Variants of a minibinder against the pilus assembly protein PilZ

The target is the pilus assembly protein PilZ from Sphingomonadaceae, and the sequence used may represent one domain of it. The site lies across several strands and an adjoining loop. Every statement about binding rests on a prediction, with structures and outcomes alike computed rather than measured.

Target sequence: MAFASEQQQADARRHGRHRIMLAATFFSVHGEANGVLLDVSQGGAMLSASPPPPVGCRLLLERQNLEIPGIVRWVEGNRFGVQFEEPLSEPIVMALVSKGSQHNAN

Starting minibinder, 87 residues: SEKAEELIDLTESFVALANKSYAKKYGYDSDFVREMKSIYFSWVPKIDAGELRKVIRELKDLINKLADLIGKDKYNEHMAKAEALAQ

Backbone model:
């Protein structure tokens, strides 16, 4: 079980957590952007994008049929951390990282 | 102020929703994105100047214009938030 707080994301980055590399899209006032989902927990996610959205930016993270609102909490290079507005259930986290899209999305 | 910060957050969230809803229904459209971005950034200085009621009215007008695009649940959610800020 993992969730992405600003401190926990920094600690996890230094302590060799397992990575995913999954395509994702996010939407903000700046429009649609593509990124790579690098880590997901019930509380948040780490992504990469070029350019990343700024700290404080509200966005809708989209993967497959899942639409997750969140806020950018930190940016380091092309990587950024998103805190979800509502913590995700564990089934939703699993659906977000799955390669199949047959799960019910919330 | 607290209301000004809440209004910035609400307008930002709504424009993100509009961009997503449009892209999902019609595909990416740079003119639509540019228009939404222009509207949002026209509001920021008005909010900074304390013209909150003016921006709230314009936000409600945009929510009404895009009601079919965003759907009933999102319309109700964002309209209710805008009304609460108007109190």

On the target, the loop carries Ser28, Val29 and Gly31, while the strands present the hydrophobic Phe27 and Leu60 and the charged Arg58, Glu62 and Glu67. The starting binder meets this surface mainly through helix 1, with helix 2 also touching the loop. Each variant is made from, and compared with, the best design so far, called the parent. All changes are in the binder.

Variant 1. Asn19Asp alters a helix 1 residue that hydrogen-bonds to the backbone of target Ser28 and rests against Gly31. Set against the parent, the variant is predicted to bind far less well. No reliable bound arrangement emerges. Aspartate keeps the shape of asparagine but is charged and cannot donate a side-chain hydrogen bond, which suggests that the target loop needs the amide.

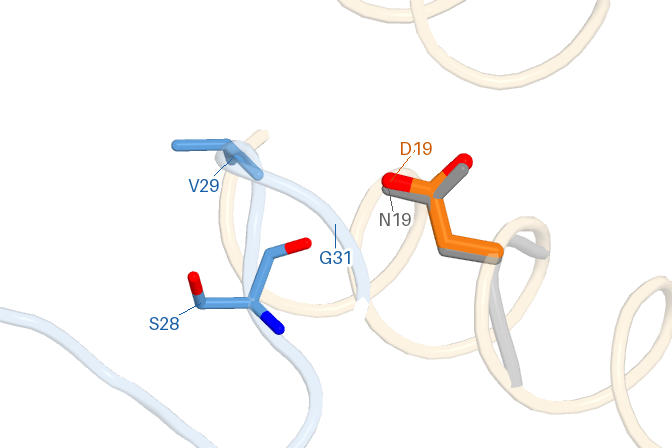
Asn19Asp overlaid on the parent's pose near target Ser28, Val29 and Gly31, with the old side chain gray, the new one orange and target residues blue. Dashes in these pictures mark polar contacts in a single prediction; the text goes by what most predictions agree on, which may be fewer bonds.

Variant 2. Asp9Ala removes a helix 1 carboxylate that lies against target Arg58 and forms a salt bridge with it. When introduced into this binder, the change improves predicted binding, and the variant becomes the parent. Ala9 still touches Arg58, without the charge pair. Alanine favors a helix more than aspartate does and costs less to remove from water, which may outweigh the lost salt bridge.

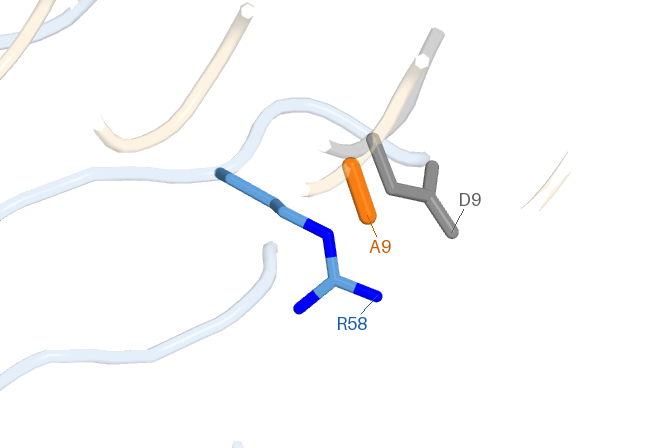
Asp9Ala beside target Arg58.

Variant 3. Asn19Val puts a branched, nonpolar side chain in place of the amide that contacts target Ser28 and Gly31. The substitution sharply reduces predicted affinity, and the binder cannot be placed with confidence. Valine adds no charge, so the likely defect it shares with aspartate is the missing hydrogen bond to the target backbone.

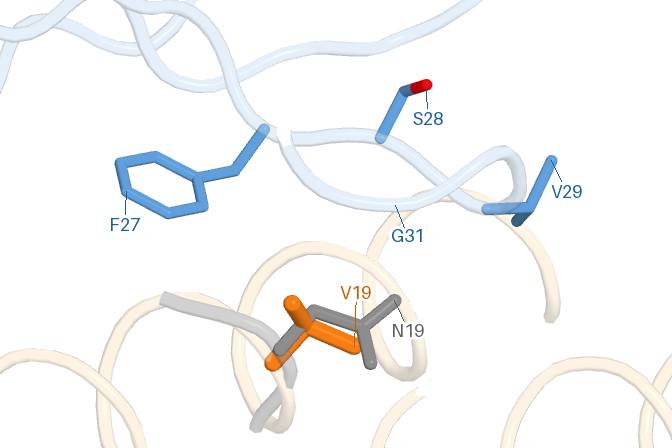
Asn19Val with target Phe27, Ser28, Val29 and Gly31.

Variant 4. Glu12Trp+Ser13His+Lys20Arg+Val33Thr spans helices 1 and 2. Glu12 lies against target Val29 and Arg58 and hydrogen-bonds to the Arg58 backbone, while Ser13 grazes target Arg58 and Glu85. Lys20 contacts target Phe27 and Leu60 and pairs with Glu67, and Val33 meets target Gly31. Computed binding is far inferior to the parent's, with no dependable pose. Loss of the Glu12 hydrogen bond is a plausible cause, but the four effects cannot be separated.

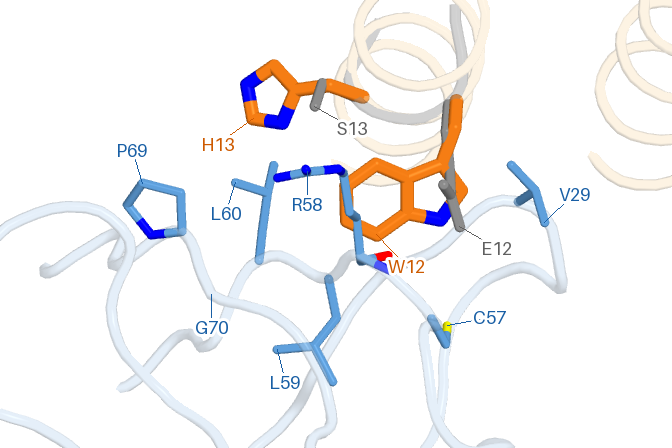
Glu12Trp and Ser13His overlaid on the parent's pose, near target Val29, Arg58 and Leu60.

Variant 5. Ser13Glu+Val15Trp+Leu17Ala+Lys24Arg falls entirely within helix 1. Val15 contacts target Val29, and Lys24 forms a salt bridge with target Glu62. Ser13 only brushes target Arg58 and Glu85, as Leu17 does target Leu60 and Glu67. Introduced together, the changes severely impair predicted binding and leave the complex uncertain. Tryptophan may crowd the target loop, although no change is tested alone.

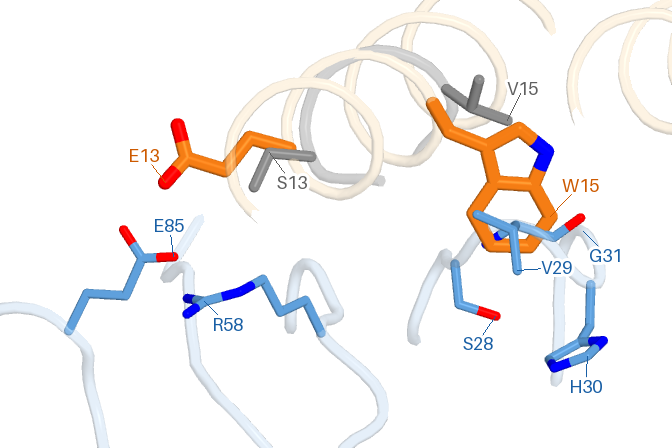
Val15Trp and Ser13Glu overlaid on the parent's pose, near target Val29, Arg58 and Glu85.

Variant 6. Glu12Asp shortens the side chain that lies along target Val29 and Arg58 and reaches the Arg58 backbone. The substitution greatly reduces expected affinity, and no convincing complex is modelled. Because the charge is unchanged, reach probably matters: a carboxylate held one carbon closer to the helix may fall short of the target backbone.

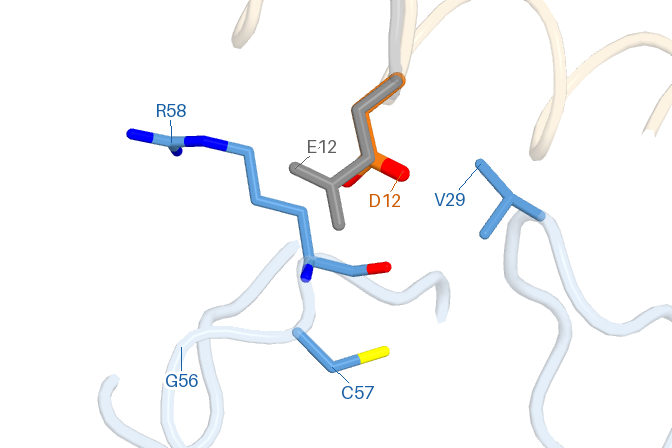
Glu12Asp overlaid on the parent's pose, with target Val29, Gly56, Cys57 and Arg58.

Variant 7. Val33Gln replaces the helix 2 residue that sits against target Gly31. Compared with the parent, the variant has far weaker predicted binding, and its placement is unresolved. Glycine lets a neighbor approach the target backbone closely, so a compact nonpolar group probably fits where a longer, polar one does not.

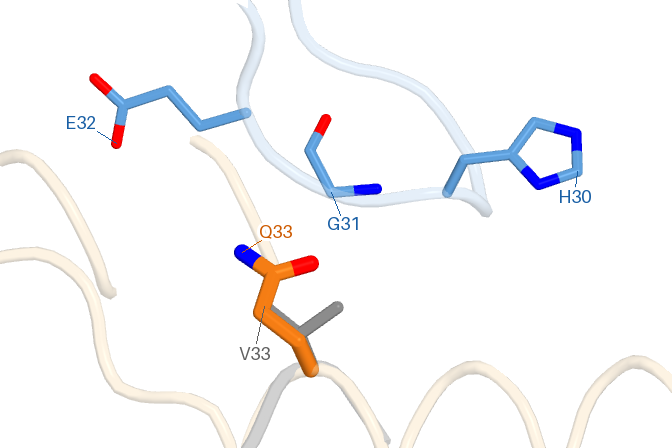
Val33Gln overlaid on the parent's pose, with target His30, Gly31 and Glu32.

Variant 8. Tyr40Val removes the helix 2 aromatic ring that contacts target Val29. In this binder, the change strongly impairs computed binding and yields no trustworthy pose. Valine is probably too short to reach Val29, leaving part of that hydrophobic side chain uncovered.

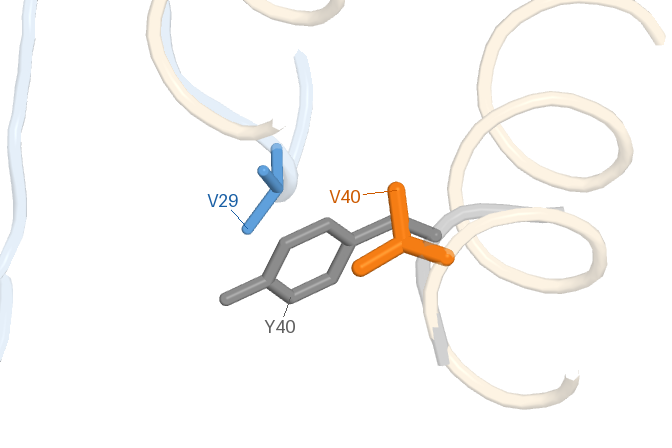
Tyr40Val overlaid on the parent's pose, beside target Val29.

Variant 9. Asn19Leu exchanges the amide at target Ser28 and Gly31 for a hydrocarbon of similar outline. The substitution greatly lowers predicted affinity, with no well-defined complex. Aspartate, valine and leucine all lack a side-chain hydrogen-bond donor, supporting the inference that filling this space is not enough.

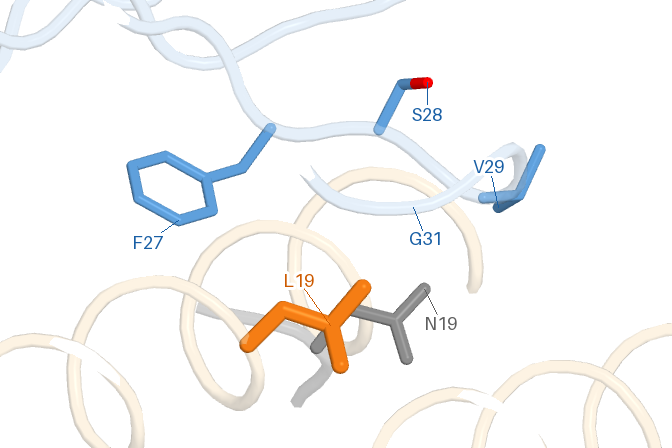
Asn19Leu with target Phe27, Ser28, Val29 and Gly31.

Variant 10. Ala9Val+Ser13Gln+Ala16Gln+Tyr28Val alters helix 1 and a binder loop. Ala9 contacts target Arg58, and Ala16 sits against target Ser28 and Leu60. Ser13 lightly touches target Arg58 and Glu85, and the loop residue Tyr28 grazes target Glu32. Set against the parent, the variant is predicted to be far inferior, and its position on the target is uncertain. Glutamine may be too large for the space at Ala16, though the other changes could contribute.

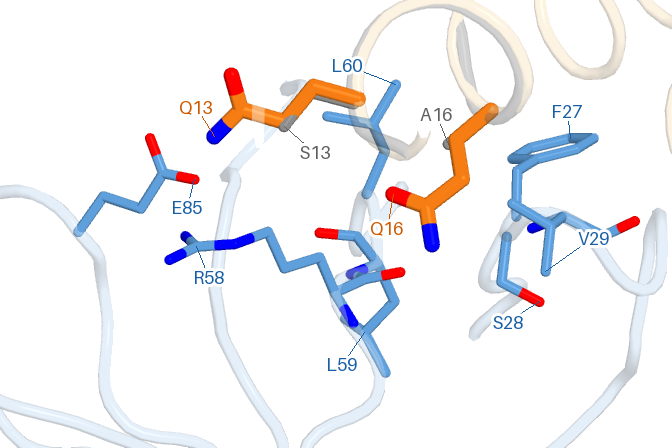
Ala16Gln and Ser13Gln overlaid on the parent's pose, near target Ser28, Arg58, Leu60 and Glu85.

Variant 11. Lys20Arg changes the helix 1 residue that lies across target Phe27 and Leu60 and pairs with Glu67. Introduced alone, it has essentially no effect on predicted binding, and the parent is kept. Arg20 retains those contacts and adds a salt bridge to target Glu62, while binder Lys24 gains a hydrogen bond to target Asn65. Either long, positive side chain appears to suit this hydrophobic and acidic patch, so this change alone is unlikely to explain variant 4.

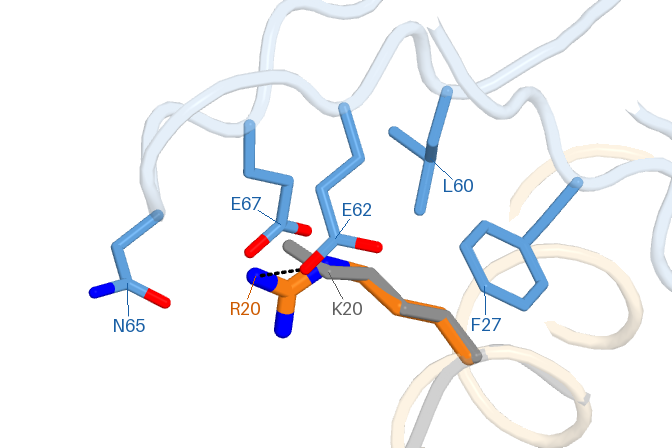
Lys20Arg among target Phe27, Leu60, Glu62, Asn65 and Glu67.

Variant 12. Ile8Lys places a charge at a helix 1 position with no persistent target contact. The substitution greatly enhances predicted affinity, and the variant becomes the parent. Lys8 makes no lasting contact either, so the contacts do not explain the gain. An indirect effect on the binder's surface or fold is possible.

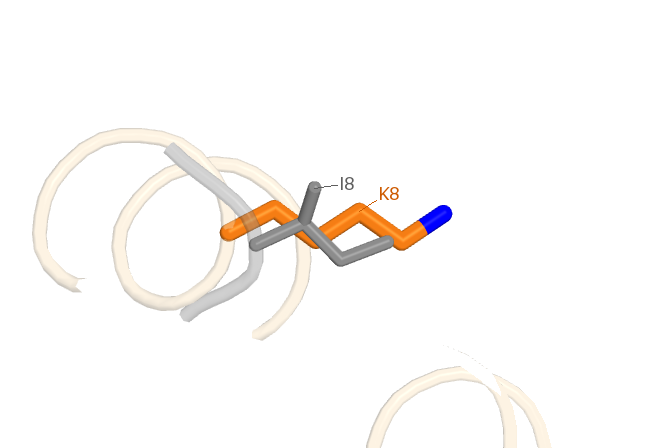
Ile8Lys, with no target residue close enough to be drawn.

Variant 13. Ala18Val+Tyr28Arg+Phe41Asp+Pro45Ala involves residues largely outside the parent's interface. Phe41 in helix 2 just brushes target Val29, while Ala18 in helix 1, Tyr28 in the loop and Pro45 in helix 2 have no consistent target contact. Predicted binding is superior to the parent's, and all four changes are carried forward. Arg28 now lies against target Glu32 in a salt bridge, and binder Lys37 gains contact with target Val29. The other three new residues do not steadily engage the target. The charge pair may help, as may removing a proline from a helix, but neither is isolated here.

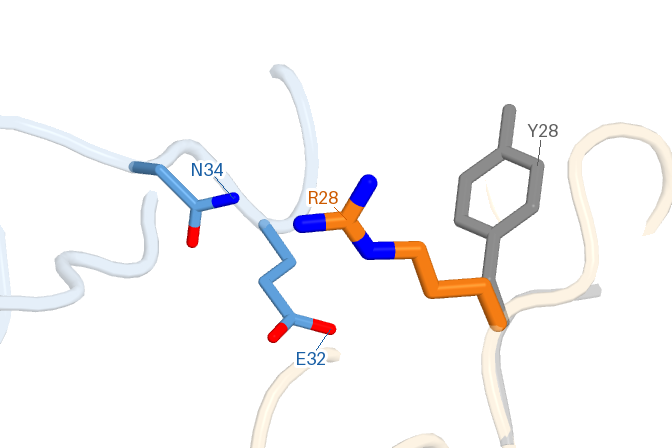
Tyr28Arg with target Glu32 and Asn34.

Variant 14. Glu12Arg reverses the charge of the residue that touches target Val29 and hydrogen-bonds to the Arg58 backbone. When introduced into this binder, it severely impairs modelled binding, leaving no credible pose. Arginine cannot accept that hydrogen bond and may also repel target Arg58. Together with Glu12Asp, this suggests that both length and chemistry matter.

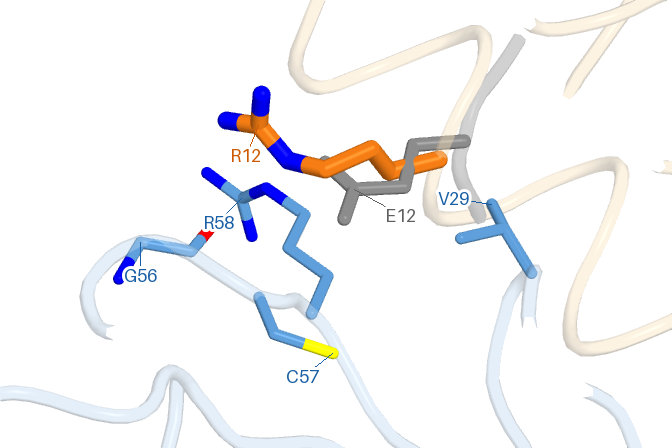
Glu12Arg with target Val29, Gly56, Cys57 and Arg58.

Variant 15. Arg28Asn removes the binder loop charge that pairs with target Glu32. The substitution is about neutral with respect to predicted affinity, and the parent retains arginine. Asn28 hydrogen-bonds to Glu32 instead. A neutral polar contact seems to serve as well, which argues against the salt bridge itself being necessary for the gain in variant 13.

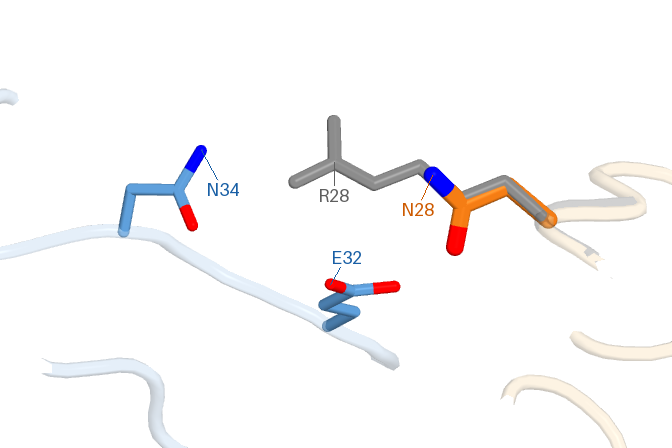
Arg28Asn with target Glu32 and Asn34.

Variant 16. Tyr40Trp enlarges the helix 2 ring that rests on target Val29. Computed binding is practically indistinguishable from that of the parent, which is kept. Trp40 maintains the Val29 contact. Considered alongside Tyr40Val, this suggests that the position needs a large side chain, with the tyrosine hydroxyl dispensable.

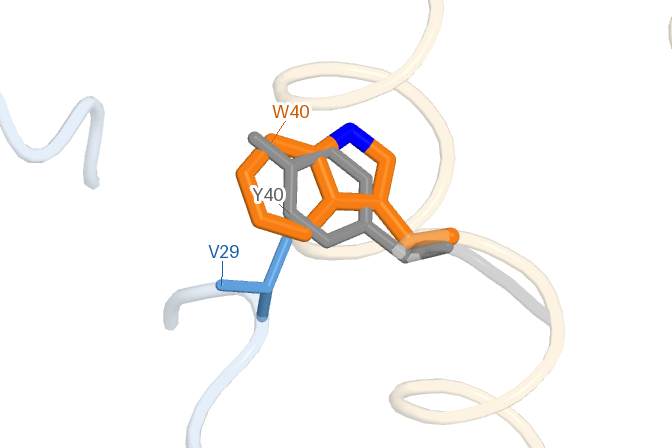
Tyr40Trp beside target Val29.

Variant 17. Ala16His substitutes a ring for the helix 1 methyl group that sits against target Ser28. In this binder, the change greatly impairs predicted binding, and no bound arrangement is reliable. Helix 1 probably passes too close to the target here to admit a larger residue, a reading consistent with variant 10, which includes Ala16Gln.

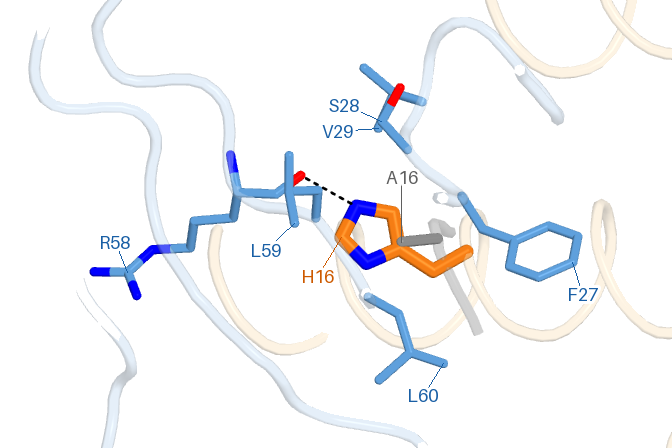
Ala16His near target Phe27, Ser28, Val29 and Leu60.

The best design overall is variant 13, with predicted binding far better than that of the starting design. It differs from the start by Ile8Lys+Asp9Ala+Ala18Val+Tyr28Arg+Phe41Asp+Pro45Ala. In its confidently modelled interface, binder Lys20 forms salt bridges with both target Glu62 and Glu67, and binder Lys74 in helix 4 also pairs with Glu67.

Final sequence: SEKAEELKALTESFVALVNKSYAKKYGRDSDFVREMKSIYDSWVAKIDAGELRKVIRELKDLINKLADLIGKDKYNEHMAKAEALAQ

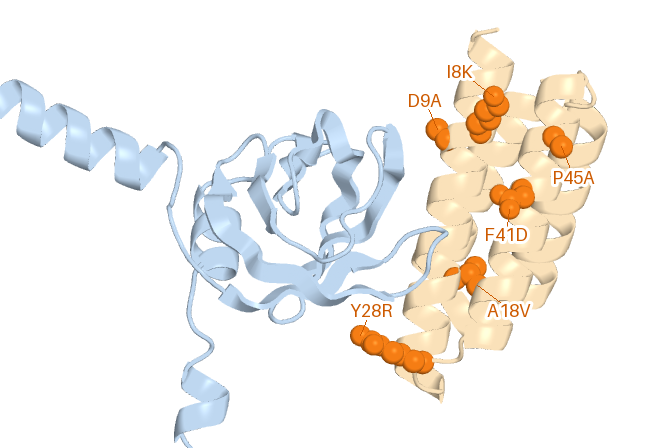
The whole final complex, with the target pale blue, the binder pale orange and side chains that differ from the start as orange spheres.

Against this target, the predictions favor a binder that hydrogen-bonds to the target backbone, through Glu12 at target Arg58 and Asn19 at target Ser28. Around the target loop they favor close packing: a small Ala16 against Ser28, a compact Val33 against Gly31, and a large aromatic residue at binder position 40, joined by Val15, against Val29. Lysine or arginine suits binder position 20, where hydrophobic and acidic target residues meet, and arginine or asparagine suits binder position 28 opposite target Glu32. Alanine is preferred to aspartate at binder position 9, and lysine to isoleucine at position 8, although the latter has no direct partner. The predictions disfavor replacing the Asn19 amide with an acidic or nonpolar group, shortening Glu12 or reversing its charge, adding bulk at Ala16, placing a longer polar residue at Val33, and shrinking Tyr40.